Our target is CutA, a divalent-cation tolerance protein from Actinomycetota. The site spans several strands, neighbouring loops and part of a helix, and it mixes aromatic rings with acidic side chains.

The target's sequence is: MTDQPDICEVVITAPDEAWLLAFTRQLVERRLAACGHHASIRSIYTWQHSIEAHQETRVALHTRAEHVPAIIETTNNQHPYEVPCVIATPIIHANPEYAQWIIDSTNDPT

We start from this 70-residue, three-helix minibinder: QTAEERFLKKAAMLREYAKELVKKTKDKRVKKEAKLFLKALKAGDYAAVKSLLDYIVRKYFDLKRELAQQ

Folding the sequences together gives this model.
């Protein structure tokens, strides 16, 4: 580990693409995330003993590990689900210039 | 206000989603569950509302996408 802050990928899913795009914009504007990479996905899950499927949207955010608690809290407060998917995984290696850009883009969040 | 009361107030904002599902869905199971959600909201049944909320939201956006393609 260098002197740099730890960085993470945070995945959030949501039922509505427009909502999730706006949510990502909010996080980037607040410097809680450097960026978000969006995709349409199909989800398969168990609900009340049945296998269910639906189409939804997913974002992969890049940010500092120290911002993850605030992202989770913000997600829980604003997300249309009672139990939203919001999970973080560490980025153990990255292109050094990209890692520095994540760090520079998430300084002094609001 | 208790935590359950705050949750039920938030969940009531989704009443229109469930009403649109009842009115427009062609899926009998989805219609049944949307009716149960509306009944649970009226009764203040925290456990039932909590168990159905995410399902109702998911199915509403499925329906919204289906209707946009017509």
């Amino acid at each position: 580990m260098t002197d740099q802050p730890d960085i993470c990928e945070v995945v959030i899913t949501a039922p509505d693409e427009a909502w999730l795009l706006a949510f990502t914009r909010q996080l980037v504007e607040r410097r809680l995330a450097a960026c978000g990479h969006h995709a349409s996905i199909r989800s398969i899950y168990t609900w009340q003993h049945s296998i269910e499927a639906h189409q939804e949207t997913r974002v992969a955010l890049h940010t500092r590990a120290e911002h993850v608690p605030a992202i989770i809290e913000t997600t829980n407060n604003q997300h249309p689900y009672e139990v939203p998917c919001v999970i973080a995984t560490p980025i153990i290696h990255a292109n050094p210039e990209y890692a520095q850009w994540i760090i520079d883009s998430t300084n002094d969040p609001t | 206000q208790t935590a359950e009361e705050r949750f039920l107030k938030k969940a009531a904002m989704l009443r229109e989603y469930a009403k649109e599902l009842v009115k427009k869905t062609k899926d009998k199971r989805v219609k049944k569950e949307a009716k149960l959600f509306l009944k649970a909201l009226k009764a203040g049944d925290y456990a039932a509302v909590k168990s159905l909320l995410d399902y109702i939201v998911r199915k509403y956006f499925d329906l919204k996408r289906e209707l946009a393609q017509q």

Every structure and outcome here is a computed prediction, not a laboratory measurement.

On the target, the strands present Y45, W47, E52 and H54, one loop offers P15 and D16, and another carries H79 through V83, just beyond helical N76 and N77. The binder starts out making most of its contacts through helix 3. We compare each design with the best so far, the incumbent.

We begin with Q1P, F7L, E33H and Y55Q. Binder Q1 has no stable partner, F7 rests against target E82, and E33 and Y55 both touch target W47. Here the mutations raise predicted binding, and all four carry forward. L7 and H33 keep the old partners, while binder Q55 still touches W47 and adds a hydrogen bond to target Y45. Binder K10 also replaces K50 in a salt bridge with E82. The glutamine's hydrogen bond plausibly helps, though we cannot separate the changes.

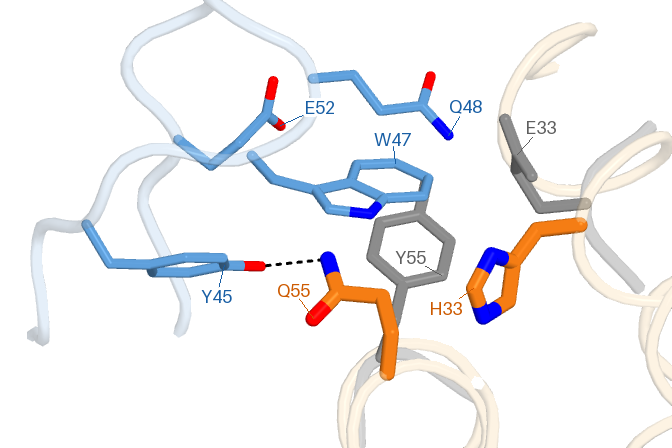
Y55Q and E33H near target Y45 and W47, with old side chains gray, new ones orange and target residues blue. Here and below, any dashes link polar atoms that lie close in one sampled model; the text follows the consensus of the predictions, so the two can differ.

Next come K10R, R29K and V57I. K10 bridges to target E82 and hydrogen-bonds to the H79 and Y81 backbone, R29 meets target W47 and E52, and V57 touches target P15 and Y81. As a result of these mutations, predicted affinity decreases. R10 keeps the bridge but bonds to the P80 backbone instead, I57 adds P80, and K29 loses its partners. Preserving charge, it seems, need not preserve fit.

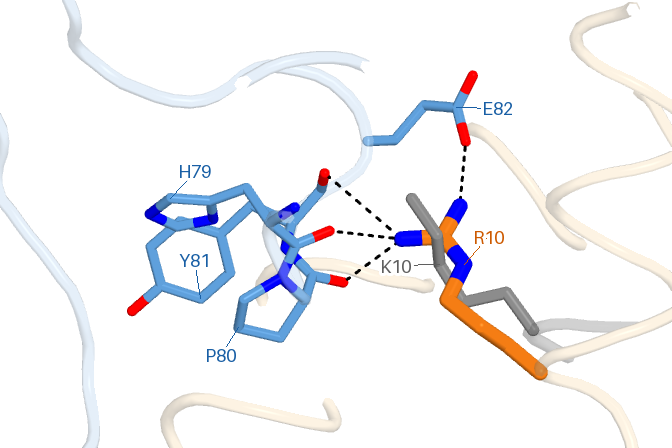
K10R beside target H79 through E82.

Now consider K10L, Q55W, R58L and R65Y. K10 and binder Q55 hold the target's H79 loop and Y45, respectively. R58 lies against target Y45, H54 and Y81, and R65 bonds to the backbone of target P15 and Q55. This variant is expected to bind far less tightly than the incumbent. It has no reliable placement, perhaps because so much hydrogen bonding disappears together.

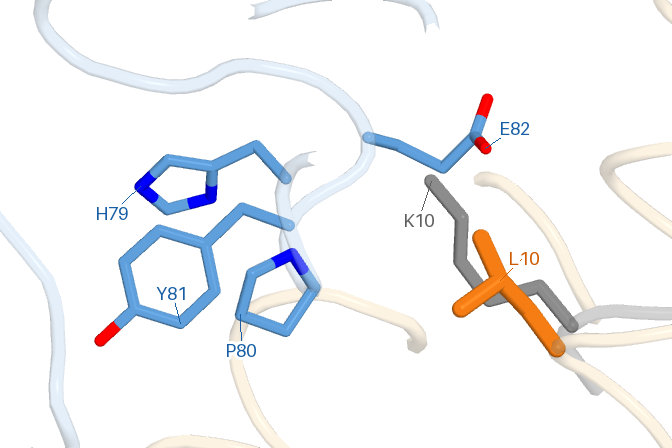
K10L, overlaid on the earlier design's pose, near target H79 through E82.

What about K32E and F61Y? K32, in helix 2, makes no lasting contact, and F61 covers target P15 and D16. Carrying both, the binder is predicted to bind about like the incumbent, so neither is kept. Y61 covers the same residues, suggesting that either ring serves.

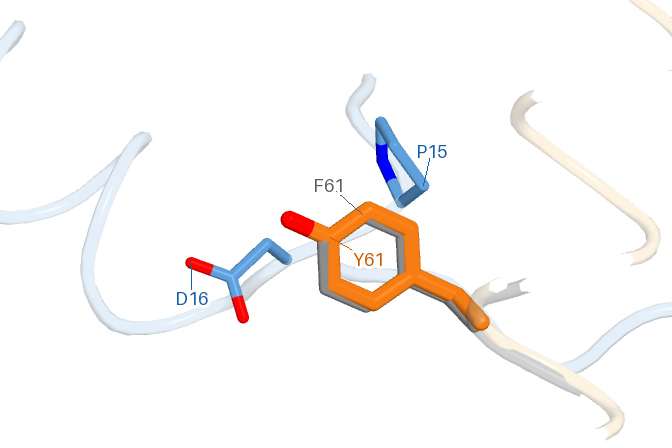
F61Y beside target P15 and D16.

Along helix 3, we have D54K, V57E, F61L and R65I. D54 hydrogen-bonds to the backbone of target E82 and V83, and the other three all contact target P15. In predicted binding, this variant is severely impaired, with no dependable bound arrangement. Lysine cannot accept backbone hydrogen bonds as aspartate does, which is one possible cause among several.

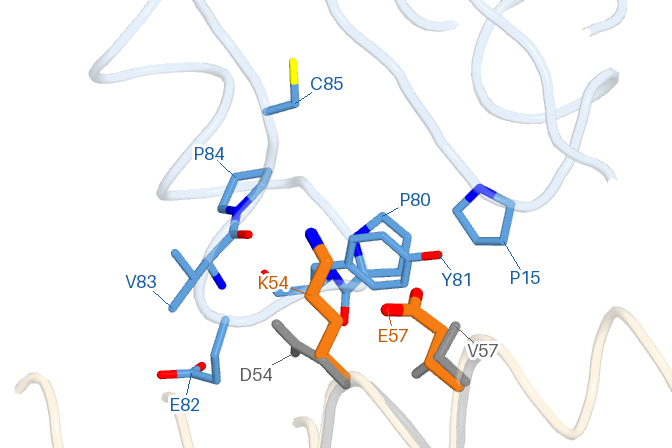
D54K and V57E, overlaid on the earlier design's pose, near target P15, Y81, E82 and V83.

Another design pairs K10D, at the lysine bridging to target E82, with R58Y, at the arginine among the target's rings. Here the pair sharply lowers predicted binding. The new contacts are uncertain, but aspartate could repel E82, and a rigid tyrosine may not fit where arginine bends.

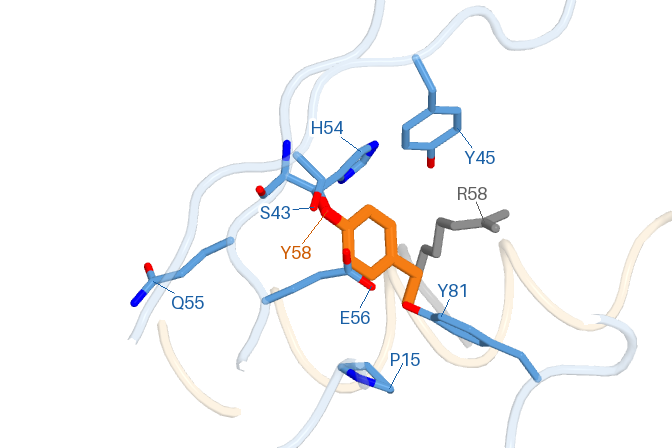
R58Y among target Y45, H54 and Y81.

We turn to R29H, K50Q, Q55D and K59F. R29 and K59 each engage target W47 and E52, K50 grazes target E82, and binder Q55 bonds to target Y45. With these mutations, computed affinity decreases steeply, and no convincing complex emerges. Removing positive charges while adding a negative one probably suits this acidic surface poorly.

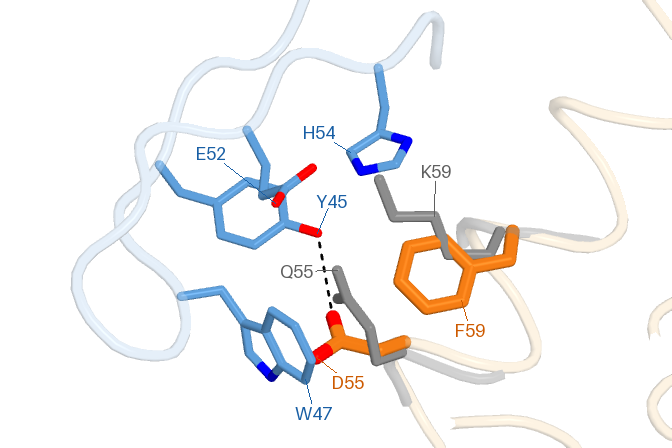
Q55D and K59F near target Y45, W47 and E52.

Then K10R, R29E and V57I revisit the positions facing the target's H79 loop, E52 and P15. This variant is expected to bind much less tightly than the incumbent, and its position is unresolved. It differs from the milder K10R, R29K, V57I design only at 29, so the extra loss traces to glutamate there, presumably through repulsion from E52.

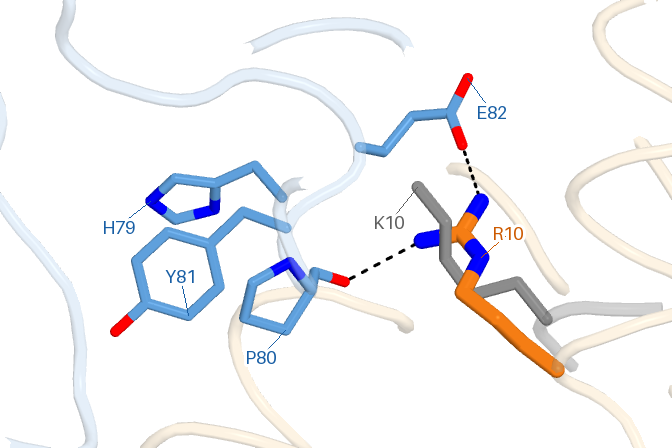
K10R with target H79, P80, Y81 and E82.

F61Y returns, this time with Q69A. F61 sits on target P15 and D16, while Q69 has no regular partner. With this pair, the modelled binder performs about like the incumbent, which stays. The contacts hold, and again the hydroxyl appears to add little.

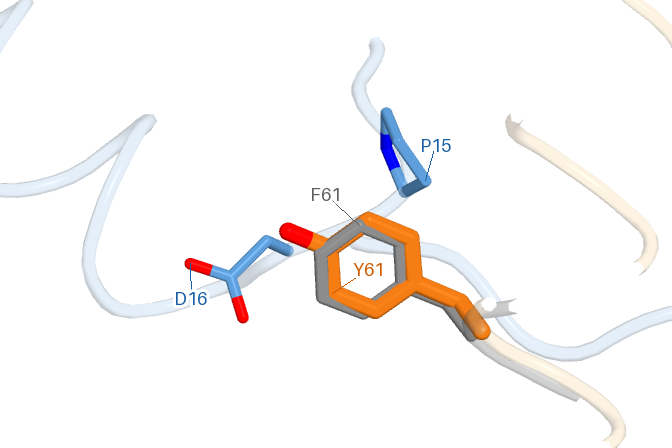
F61Y against target P15 and D16.

Now take L7H, L53Y and D54F. All three original residues touch target E82, with D54 bonding to its backbone. Binding-wise, the variant is predicted to be greatly impaired. We get no trustworthy geometry, but phenylalanine cannot replace those hydrogen bonds, and the added rings may crowd the loop.

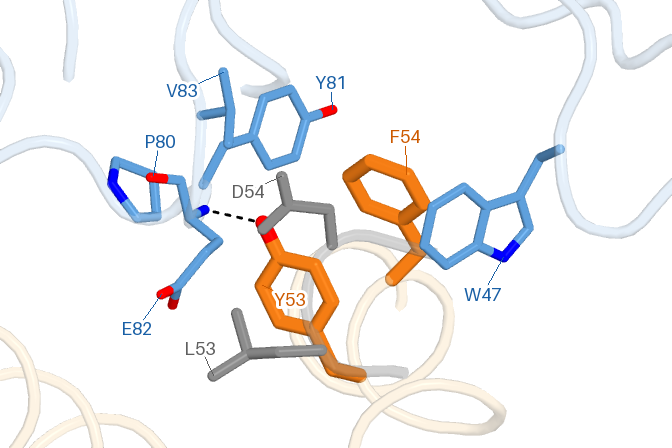
D54F and L53Y near target Y81, E82 and V83.

In the same region come R6E, L7I and D54L. R6 brushes target N77, while L7 and D54 meet target E82. Here the mutations lower expected binding drastically, leaving the complex ill-defined. Leucine is near aspartate in size, so lost polarity is a reasonable suspect, as is the charge reversal at 6.

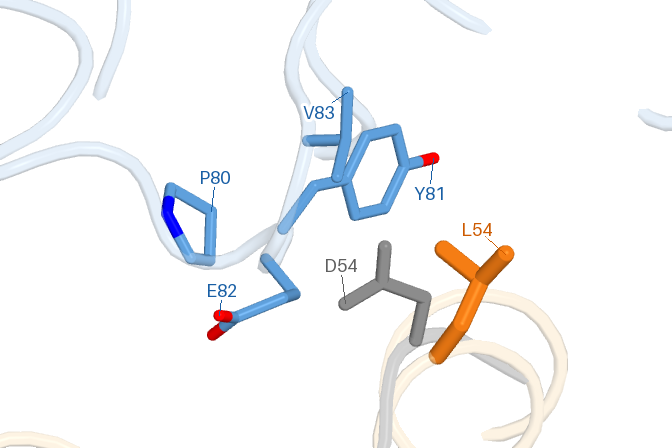
D54L beside target P80 through V83.

Next are L14A, in helix 1, and K32E. Neither original residue consistently touches the target. As a result of the pair, predicted affinity increases, and both join the incumbent. Neither new residue makes steady contact, yet binder P1 and R6 now engage target N77, and K10 reaches the N76 backbone while giving up its E82 bridge. Binder R29 and V30 leave target W47. The smaller alanine may let helix 1 settle differently, but direct contacts do not explain this gain.

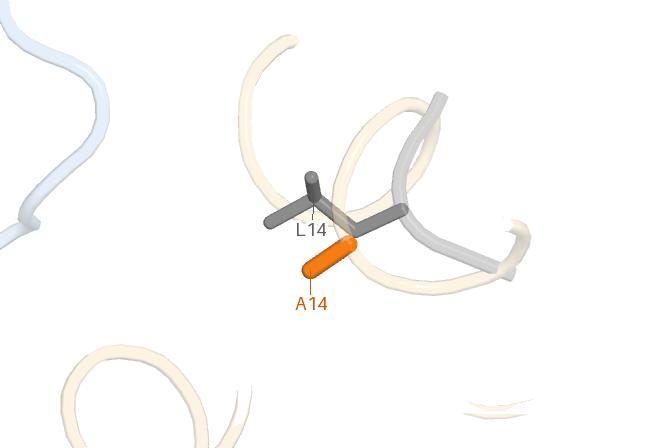
L14A, with no target residue close enough to draw.

Consider D54W and R58I. D54 holds the backbone of target E82 and V83, and R58 lies on target Y45, H54 and Y81. This variant is expected to bind far less tightly than the incumbent. I58 keeps those neighbours, while W54 leans on Y45 and Y81 without the backbone bonds. Hydrophobic contact seems a poor substitute for them.

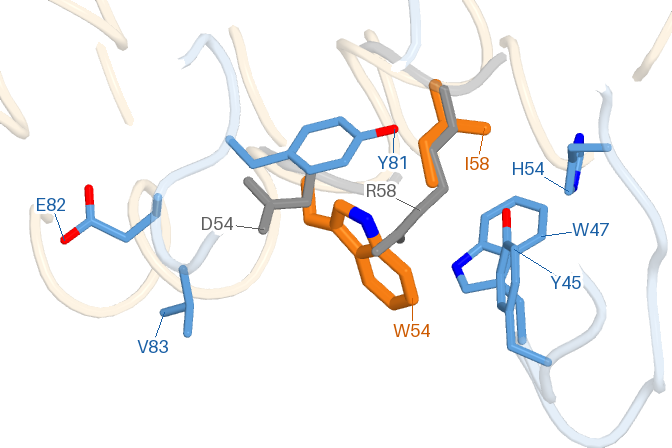
R58I and D54W near target Y45, H54, Y81 and E82.

We move to K59R, F61Y and D62V. K59 pairs with target E52, F61 covers target P15 and D16, and D62 touches target H54. Carrying these, the binder is predicted to bind better than the incumbent and replaces it. R59 keeps E52 and reaches target W47, as binder R29 and V30 do again, while K50 bridges to target E82. Y61 and V62 retain the old partners. Since F61Y looked neutral earlier, arginine's broad face or the removal of an acid is the likelier contributor.

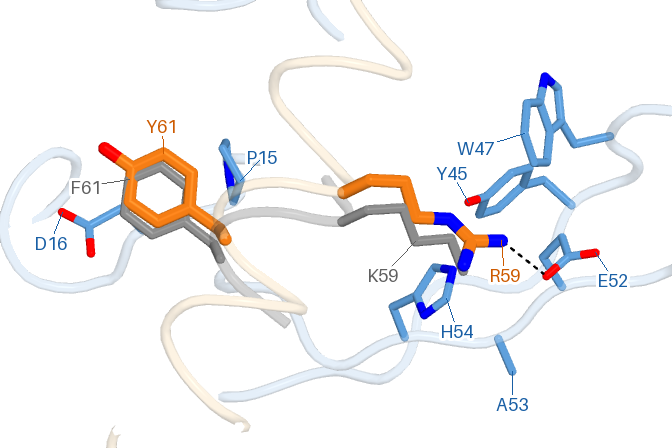
K59R and F61Y with target W47, E52, P15 and D16.

What of K50R and Q55Y? K50 pairs with target E82, and binder Q55 contacts target Y45 and W47. In modelled binding, this variant is impaired. R50 keeps the bridge, but Y55 touches only W47, and binder R29 and V30 slip off that ring. Losing the Y45 hydrogen bond is a likely cost.

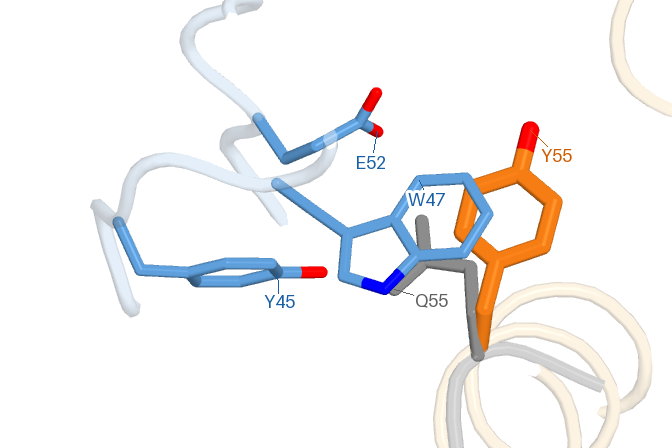
Binder Q55Y near target Y45, W47 and E52.

Now we have K10H and R59K. K10 bonds to the backbone of target N76, H79 and Y81, and R59 meets target W47 and E52. Here the mutations lower predicted binding. K59 retains both partners. H10 touches target P80 and bonds to E82, but of the backbone partners it keeps only H79, suggesting that lysine's longer reach suits this loop.

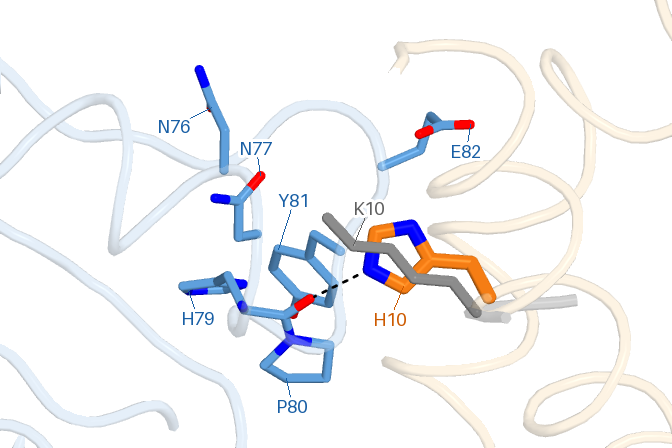
K10H near target N76, H79, Y81 and E82.

The best design overall carries Q1P, F7L, L14A, K32E, E33H, Y55Q, K59R, F61Y and D62V. It has a confidently modelled interface and is predicted to bind far better than the start.

Its sequence is: PTAEERLLKKAAMAREYAKELVKKTKDKRVKEHAKLFLKALKAGDYAAVKSLLDQIVRRYYVLKRELAQQ

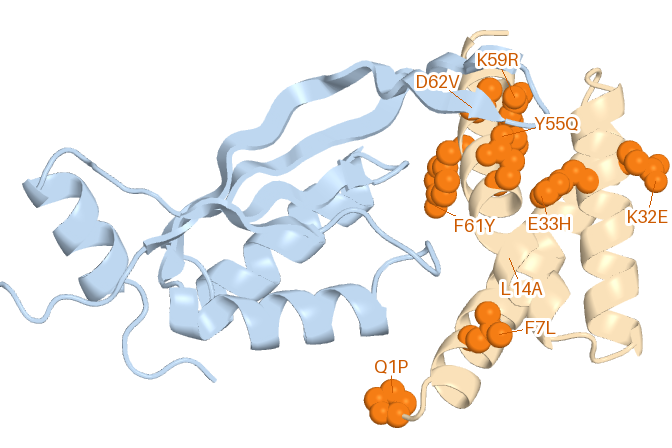
The whole final complex, with the target pale blue, the binder pale orange and side chains that differ from the start as orange spheres.

So what does this target want? Although the mutations always came in groups, the predictions favor polar side chains matched to the target's backbone: aspartate at binder position 54, lysine at 10 and, less directly tested, arginine at 65. They favor glutamine at 55 for target Y45, arginine at 58 among the rings, and arginines at 29 and 59 to meet both target W47 and E52. Either phenylalanine or tyrosine serves at 61, while alanine at 14 and valine at 62 may help. They disfavor acids at 10 and 29 and, most consistently, trading the polar residues at 54 and 58 for greasy or bulky ones.